# Designing a minibinder against Tax1-binding protein 3

The target was Tax1-binding protein 3.

Target sequence: MSYIPGQPLTAVVQRVEIHKLRQGENLILGFSIGGGIDQDPTQNPFSEDKTDKGIYVTRVTEGGPAEVAGLKMGDKIMQVNGWDMTMVTHDQARKRLTKKNEEVVRLLVTRHSLQEAVRQSMMS

Starting binder sequence: GKREIEIILEKDEDGYYYVPLTLKEGNSSEFLKQVEKKTRRAALKALREFVEEYRGKYRVKVKIEEN

The predicted pose of the binder on its target:
């Protein structure tokens, strides 16, 4: 396989499938979010672009369903079950993550790959 | 310092009611739990029970969003 030299530092795309944990009548996700187009983007400690108003993961509960699914703190949420998350308010993001009858939440996230970026720079 | 619990009663397009709870702290929202109910009466009962569970521990904000 060949490398593609000169690629910019980019986020790695990940697909994460969270099976909500049912405890009695309650459904549990096990993570927290920040961001949204109605929020101050400079409060995002994970972004390199401080104008990025996207939705990001602020915390993942240890041992919870999001951690089991491979979600990581700092992930930028691009889609939830096919719904766009890149240009939404904070509350719109909450609504899409907490919708009825979505016991399985399929996320498309981007994750800054420091390890991949370092590996690529060493090869150029 | 005290954090805020937001409890929302929502009606979805299929006629079911949701009562999601989020813990808000600074710029972050944690999804604590949610319940689903077939009737508005049951959803309101769940909402009131959640308020009683968290009042006195947190500042509680309640929202009703029915469309």
């Amino acid at each position: 396989m060949s490398y593609i030299p000169g690629q910019p530092l980019t986020a790695v795309v990940q697909r994460v499938e969270i099976h909500k944990l049912r405890q009695g009548e309650n459904l549990i996700l096990g993570f927290s979010i920040g961001g949204g187009i109605d929020q101050d983007p400079t409060q995002n400690p994970f972004s390199e672009d401080k104008t990025d108003k996207g939705i990001y993961v602020t915390r993942v509960t240890e041992g919870g369903p999001a951690e089991v699914a491979g979600l990581k703190m700092g992930d930028k949420i691009m889609q939830v079950n096919g719904w766009d998350m890149t240009m939404v308010t904070h509350d719109q993001a909450r609504k899409r993550l907490t919708k009825k009858n979505e016991e399985v939440v399929r996320l498309l996230v981007t994750r800054h790959s420091l390890q991949e970026a370092v590996r690529q720079s060493m090869m150029s | 310092g005290k954090r805020e619990i937001e409890i929302i009663l929502e009606k979805d397009e299929d006629g079911y009611y949701y009562v999601p709870l989020t813990l808000k702290e600074g710029n972050s929202s944690e999804f604590l739990k949610q319940v689903e109910k077939k009737t508005r009466r049951a959803a309101l009962k769940a909402l009131r029970e959640f308020v009683e569970e968290y009042r006195g521990k947190y500042r509680v904000k309640v929202k009703i969003e029915e469309n």

All structures and binding effects described here were computed, and none was measured.

## Design 1: lysine 33 to tyrosine, glycine 56 to aspartate

The starting binder served as the first template, meaning the best design so far. Its Lys33, on the third strand, packed against the target's Asn26, while Gly56 sat in a loop without lasting target contact. With tyrosine and aspartate in their places, predicted affinity was lower. Tyr33 still met Asn26 and Asp56 found no partner, but binder Thr22 lost its packing on target Arg94. Neither mutation could be blamed individually, and both were dropped.

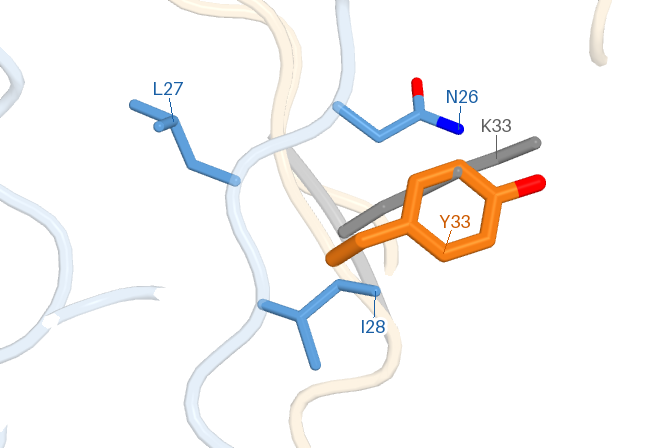
Lysine 33 to tyrosine is shown near target Asn26, Leu27 and Ile28, with the old side chain gray, the new one orange and target residues blue. Each close-up shows one of several predicted models, with close polar atoms joined by dashes; the description keeps to bonds found in a majority of the models.

## Design 2: phenylalanine 31 to tyrosine, phenylalanine 50 to tyrosine

Binder Phe31, on the third strand, packed among the target's Leu29, Phe31, Ile33, Arg94, Leu97 and Thr98, and made a backbone hydrogen bond with target Phe31. The binder's helical Phe50 only grazed target Asn26. The double tyrosine design came out far behind in the prediction, with no reliable binding arrangement. A hydroxyl in the largely nonpolar pocket around position 31 could be costly, although the helix mutation may also have contributed.

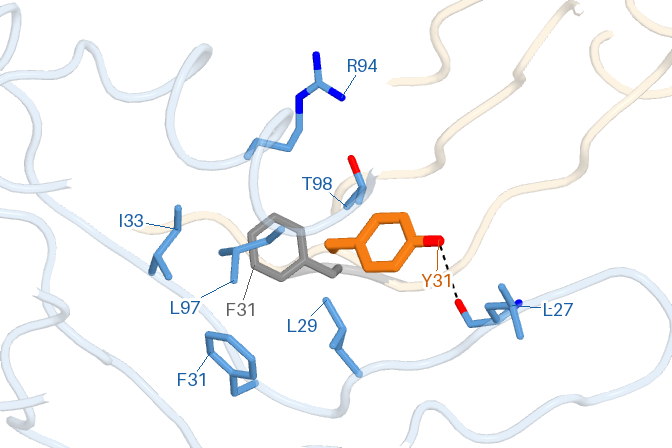
Phenylalanine 31 to tyrosine is shown with target Leu27, Leu29, Phe31, Ile33, Arg94, Leu97 and Thr98.

## Design 3: proline 20 to leucine

Pro20, on the binder's second strand, lay in light contact with the target's Arg94 and Thr98. The modelled interface deteriorated when it became leucine. Leu20 packed on both residues, and binder Glu36 reached target Lys100. However, binder Thr22 left Arg94, and binder Phe31 lost its packing and backbone bond with target Phe31. The larger side chain apparently gained local contact at the expense of its neighbors.

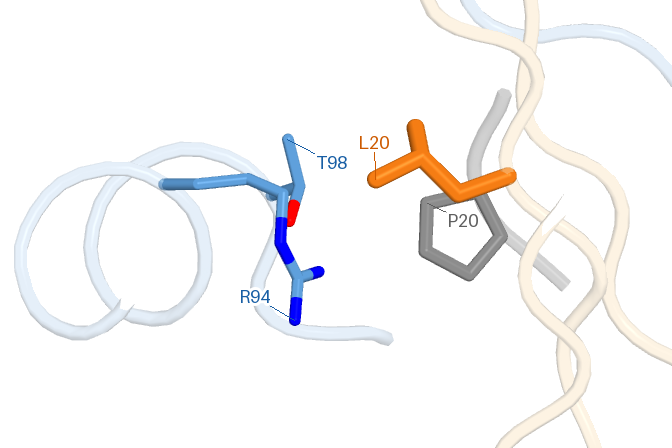
Proline 20 to leucine is shown beside target Arg94 and Thr98.

## Design 4: phenylalanine 31 to glycine, lysine 37 to arginine

Binder Phe31 filled the nonpolar pocket, and Lys37, farther along the same strand, formed a salt bridge with target Glu25. Predicted affinity fell with this pair of mutations. Arg37 preserved the bridge, but Gly31 made no stable contact, and binder Gln34 lost its backbone bond to target Leu27. The emptied pocket was the likelier cause, though this design did not separate the mutations.

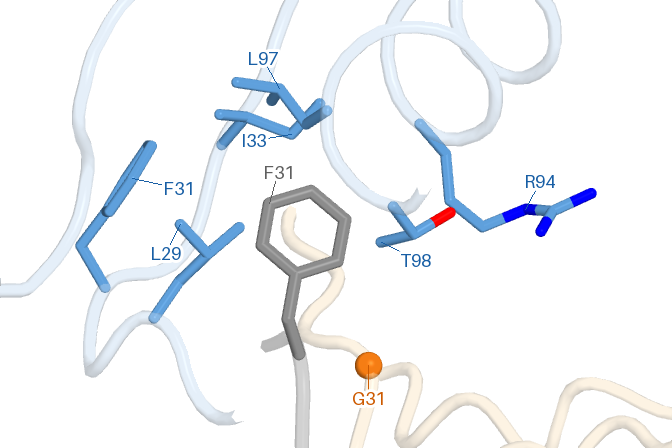
Phenylalanine 31 to glycine is shown among target Leu29, Phe31, Ile33, Arg94, Leu97 and Thr98.

## Design 5: threonine 22 to leucine

Thr22, on the binder's second strand, rested against Arg94 of the target helix. Leucine here came out ahead in the prediction. It packed on the same arginine, and binder Glu36 gained contact with target Leu27. Arginine has a hydrocarbon stem beneath its charged tip, which leucine probably covered better than the small, polar threonine. This design became the template.

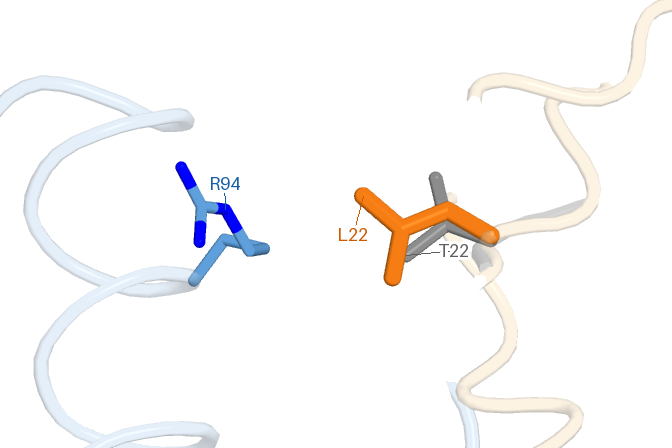
Threonine 22 to leucine is shown next to target Arg94.

## Design 6: glutamate 30 to glutamine

On the binder's third strand, Glu30 packed on target Ser32 and formed a salt bridge with target Arg59. Predicted affinity was essentially unchanged with glutamine. Gln30 kept the packing and gave up the bridge, suggesting that this charge pair contributed little. The template retained glutamate.

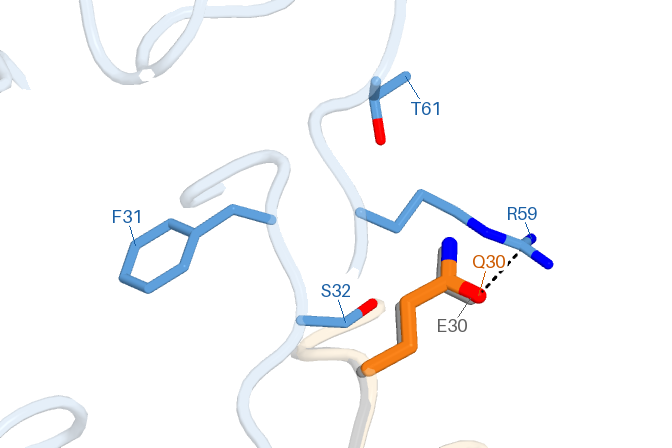
Glutamate 30 to glutamine is shown with target Phe31, Ser32, Arg59 and Thr61.

## Design 7: lysine 33 to tyrosine

Binder Lys33, lying against target Asn26, was now mutated alone. The modelled interface deteriorated sharply. Tyr33 still touched Asn26, but binder Pro20 and Gln34 lost contacts with target Thr98, and binder Glu36 left target Leu27. A rigid ring may have seated the strand less well than the flexible, charged lysine did.

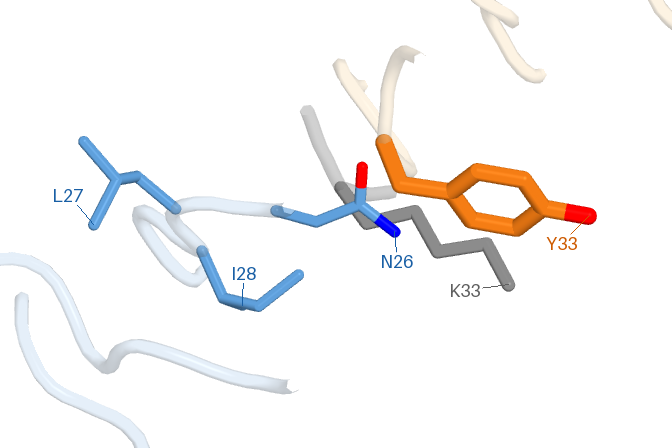
Lysine 33 to tyrosine is shown beside target Asn26, Leu27 and Ile28.

## Design 8: asparagine 27 to leucine, serine 29 to arginine

Binder Asn27, in a loop, packed on target Gln43. Ser29, on the third strand, made a backbone hydrogen bond to target Ile33 and both packed and hydrogen-bonded with target His90. Together the mutations gave a much lower predicted affinity.

The binder shifted, leaving Leu27 with only glancing contacts. Arg29 kept the Ile33 bond and His90 packing, but its side chain hydrogen-bonded to target Gln39 instead. Binder Phe31 lost its backbone bond and its contact with target Leu29. Arginine may have been too long for this spot, though either mutation could have caused the shift.

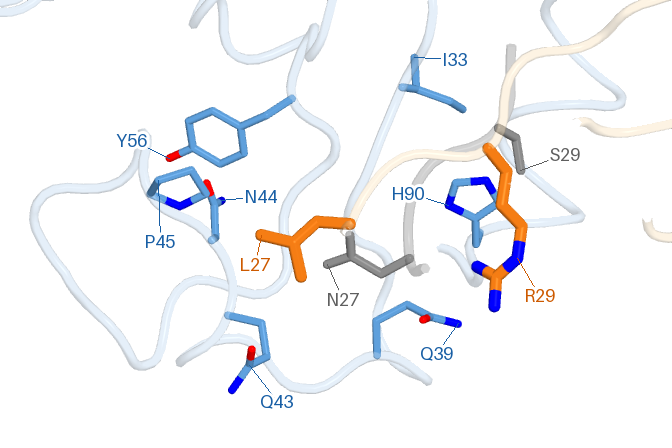
Serine 29 to arginine and asparagine 27 to leucine are shown with target Ile33, Gln39, Gln43, Asn44, Pro45, Tyr56 and His90.

## Design 9: glutamate 30 to tyrosine

The template's Glu30 still lay on target Ser32 and paired with target Arg59. With tyrosine, the modelled interface improved. Tyr30 packed across the target's Gly30, Phe31, Ser32 and Arg59 and hydrogen-bonded to Thr61, although binder Ser29 lost its packing on target His90. Since glutamine had made no difference, the gain probably came from a broad ring with a polar tip, more than from removing the charge. Tyr30 joined Leu22 in the template.

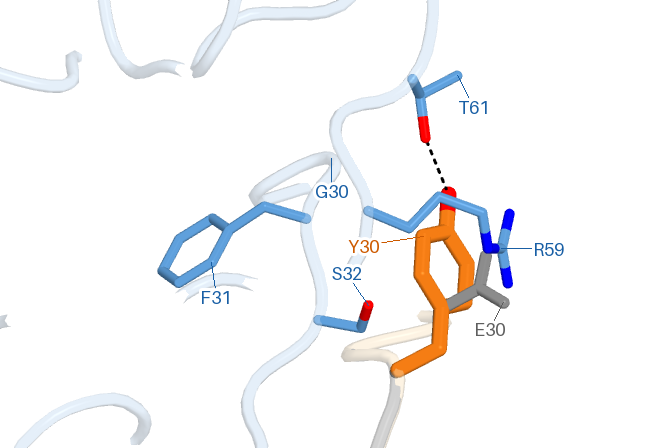
Glutamate 30 to tyrosine is shown with target Gly30, Phe31, Ser32, Arg59 and Thr61.

## Design 10: serine 29 to leucine, phenylalanine 31 to leucine

Binder Ser29 hydrogen-bonded to the target's Ile33 and His90, while binder Phe31 occupied the pocket. The design with leucine at both positions fell far behind in the prediction, and no convincing complex emerged. Leucine could neither supply serine's side-chain hydrogen bond nor match the shape of the phenyl ring, and either loss might have mattered.

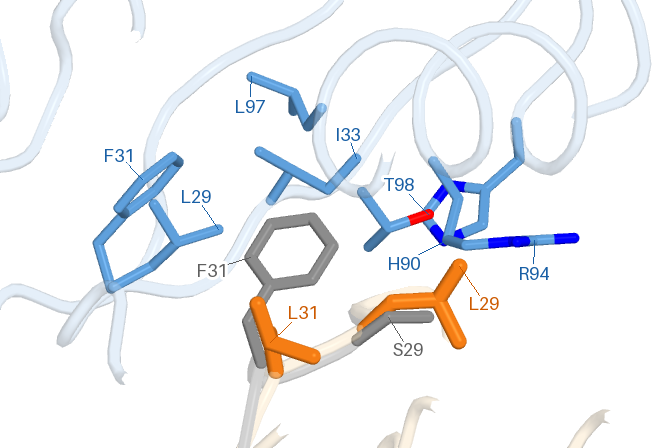
Phenylalanine 31 to leucine and serine 29 to leucine are laid onto the template's pose, among target Leu29, Phe31, Ile33, His90, Arg94, Leu97 and Thr98.

## Design 11: glutamate 10 to tyrosine

Glu10, on the binder's first strand, formed a salt bridge with target Arg94. Predicted affinity dropped steeply with tyrosine. Tyr10 packed on target Lys95 instead. Some contacts appeared elsewhere, including binder Tyr16 on target Lys100, but binder Pro20 left target Thr98 and binder Glu36 left target Leu27. In this template, the new packing apparently did not make up for the lost contacts.

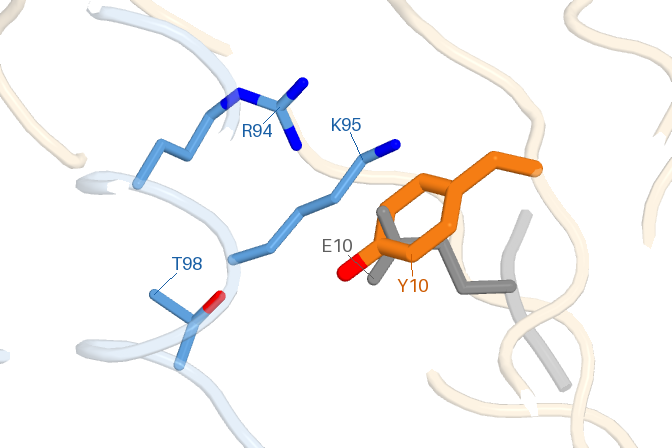
Glutamate 10 to tyrosine is shown near target Arg94, Lys95 and Thr98.

## Design 12: lysine 33 to tyrosine, glutamate 65 to glutamine

Binder Lys33 packed on target Asn26. Glu65, on the fourth strand, formed salt bridges with the target's Arg94 and Lys95 but also sat near the like-charged Asp91. This combination came out far behind in the prediction. Gln65 hydrogen-bonded to Asp91 and Arg94, and Tyr33 stayed on Asn26, while binder Pro20 and Glu36 lost the same contacts as in design 7. Tyr33 could therefore have accounted for the decline, leaving the effect of Gln65 unresolved.

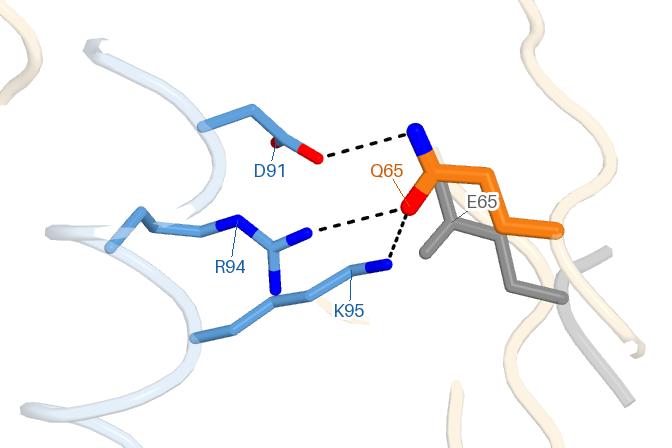
Glutamate 65 to glutamine is shown with target Asp91, Arg94 and Lys95.

## Design 13: glutamate 10 to tyrosine, glutamate 36 to asparagine

Binder Glu10 paired with target Arg94, and Glu36, on the third strand, packed against the target's Leu27, Lys100 and Asn101. With both replaced, predicted affinity was higher, and the pair entered the template.

Tyr10 again packed on target Lys95, while Asn36 only brushed Leu27 and Lys100. Arg94 gained a salt bridge from binder Glu6, along with packing and a hydrogen bond from binder Ser29. Binder Glu65 lost its salt bridges. Tyr10 alone had done badly on the same template, so Asn36 made the difference in this setting, perhaps by letting the binder settle differently around Arg94. Asn36 was never tested by itself.

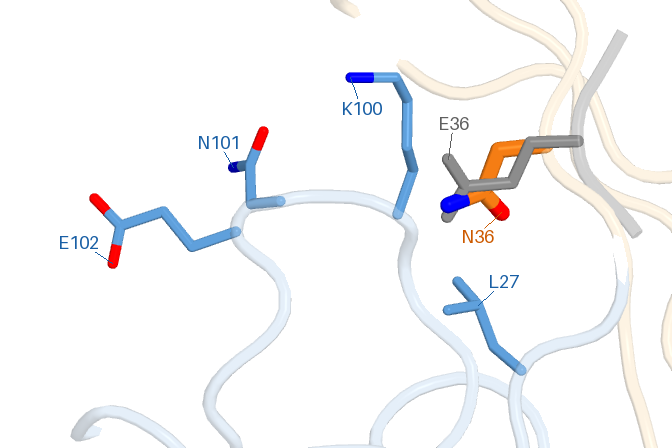
Glutamate 36 to asparagine is shown near target Leu27, Lys100, Asn101 and Glu102.

## Design 14: tyrosine 10 to phenylalanine

The template's Tyr10 lay against target Lys95. Removing its hydroxyl left the design about level in the prediction. Phe10 packed on the target's Lys95, Thr98 and Lys99, but binder Phe31 lost packing on target Phe31 and Thr98. The hydroxyl seemed dispensable, with gains and losses roughly cancelling. Tyrosine stayed.

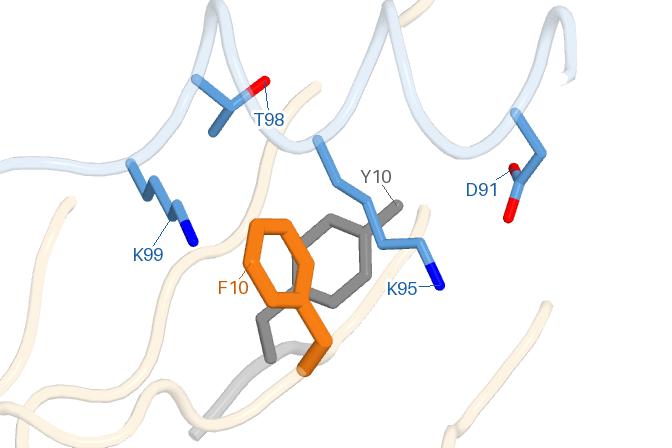
Tyrosine 10 to phenylalanine is shown with target Asp91, Lys95, Thr98 and Lys99.

## Design 15: lysine 33 to histidine

Binder Lys33 still packed on target Asn26. With histidine, the modelled interface deteriorated markedly. His33 hardly reached Asn26, binder Tyr18 and Pro20 came off target Thr98, and binder Glu6 lost its bridge to target Arg94. Histidine and tyrosine both replaced a flexible, positive chain with a largely uncharged ring, so either shape or charge could explain their results.

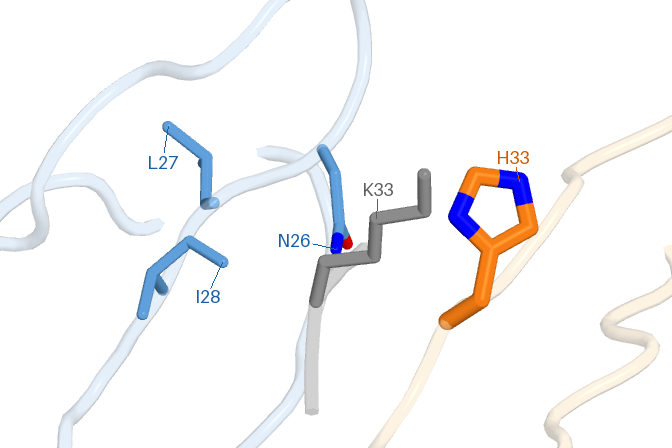
Lysine 33 to histidine is shown beside target Asn26, Leu27 and Ile28.

## Design 16: phenylalanine 31 to tryptophan, phenylalanine 50 to glutamine

Binder Phe31 sat in the pocket, and the helical Phe50 lightly touched target Asn26. Predicted affinity was far lower after the two mutations. Trp31 packed on the target's Leu29, Arg94, Leu97 and Thr98, but lost contact with its Phe31 and Ile33, including the backbone bond. Gln50 made no lasting contact. The larger ring probably fitted poorly, although a polar residue at position 50 might also have disturbed the binder's fold.

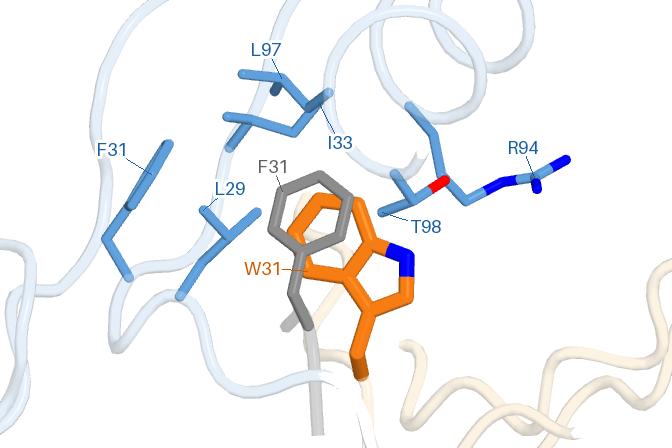
Phenylalanine 31 to tryptophan is shown among target Leu29, Phe31, Ile33, Arg94, Leu97 and Thr98.

## Design 17: tyrosine 16 to asparagine

Tyr16, on the binder's second strand, packed against Lys100 in a target loop. Asparagine made no appreciable difference to predicted affinity. Asn16 had no persistent target contact, so the ring's packing had probably added little. The mutation was not carried forward.

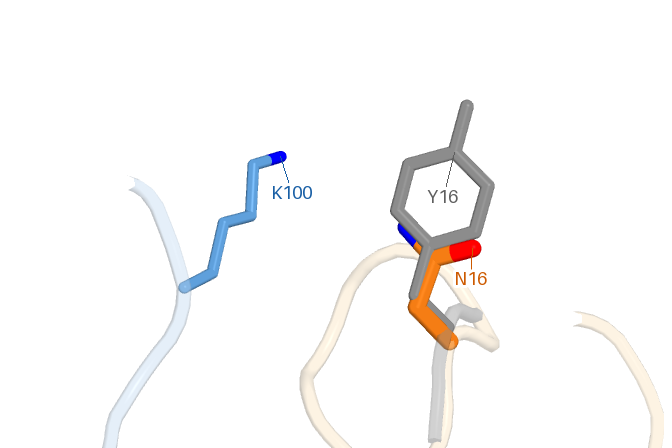
Tyrosine 16 to asparagine is shown next to target Lys100.

## Design 18: lysine 37 to asparagine

Binder Lys37 formed a salt bridge with Glu25 in another target loop. The modelled interface held about steady with asparagine, even though Asn37 no longer engaged the target. Charge pairs exposed to water often contribute little, which may have been true here. The template kept lysine.

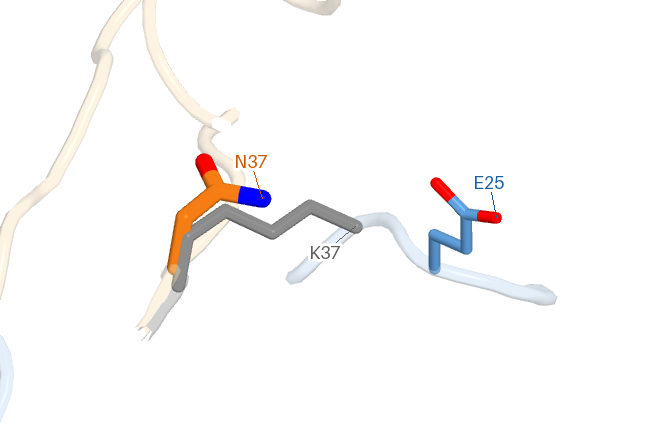
Lysine 37 to asparagine is shown near target Glu25.

## Design 19: phenylalanine 31 to serine

Binder Phe31, with its pocket contacts and backbone bond, was mutated on its own. The serine design came out behind in the prediction. Ser31 held no stable contact, binder Tyr18 and Pro20 left target Thr98, and binder Glu6 left target Arg94. This single mutation supported the inference that the phenyl ring anchored the interface. The contacts did not explain why the decline was milder than in the paired designs with tyrosine, leucine or tryptophan here.

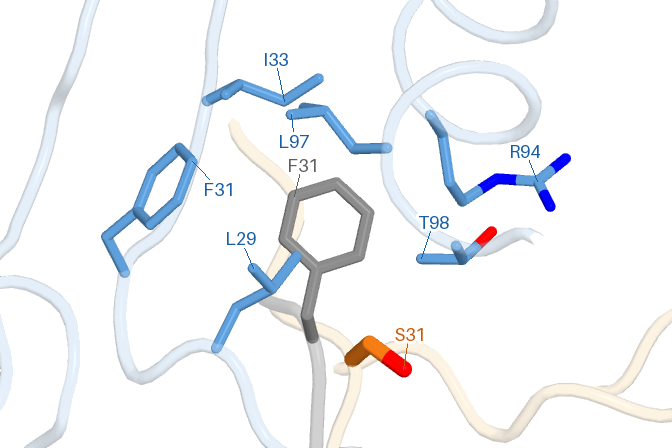
Phenylalanine 31 to serine is shown among target Leu29, Phe31, Ile33, Arg94, Leu97 and Thr98.

## The final design

Design 13 was the best overall. It carried glutamate 10 to tyrosine, threonine 22 to leucine, glutamate 30 to tyrosine and glutamate 36 to asparagine. Its interface was modelled with confidence, and its predicted affinity was far higher than that of the starting binder.

Final binder sequence: GKREIEIILYKDEDGYYYVPLLLKEGNSSYFLKQVNKKTRRAALKALREFVEEYRGKYRVKVKIEEN

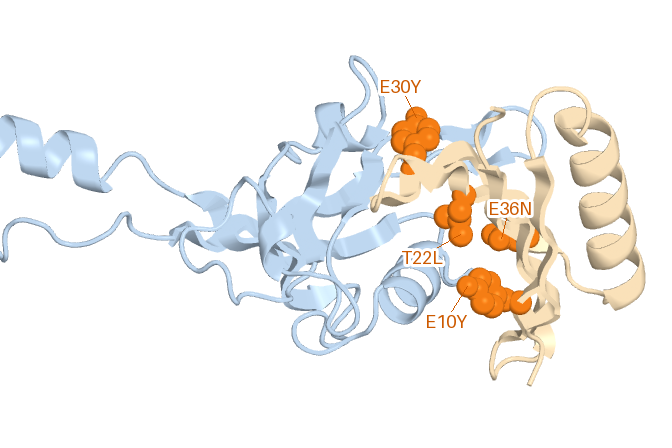
The whole final complex is shown with the target pale blue, the binder pale orange and the side chains that differ from the start as orange spheres.

## What this target wants from a binder

The predictions favored a binder strand paired with the target's backbone, through binder positions 29, 31 and 34 to target Ile33, Phe31 and Leu27. Along that strand, they favored phenylalanine at 31 for the nonpolar pocket and tyrosine at 30 to cover target Ser32 and Arg59 and reach Thr61. Lysine at 33 was preferred beside target Asn26. A small, hydrogen-bonding serine at 29 also appeared to suit the site, though it was only replaced in paired mutations.

Against the target helix, the predictions favored leucine at binder position 22 on Arg94 and proline at 20 by Thr98. Either tyrosine or phenylalanine served at position 10 against Lys95, but a ring there was favorable only alongside binder Asn36. The salt bridges from binder positions 30 and 37 and the ring at 16 were dispensable.

The computed results argued against changing the pocket phenylalanine, placing rings at 33, or adding bulk at 20 and probably 29. They also favored judging each mutation by the whole interface, because a new local contact often came with losses elsewhere.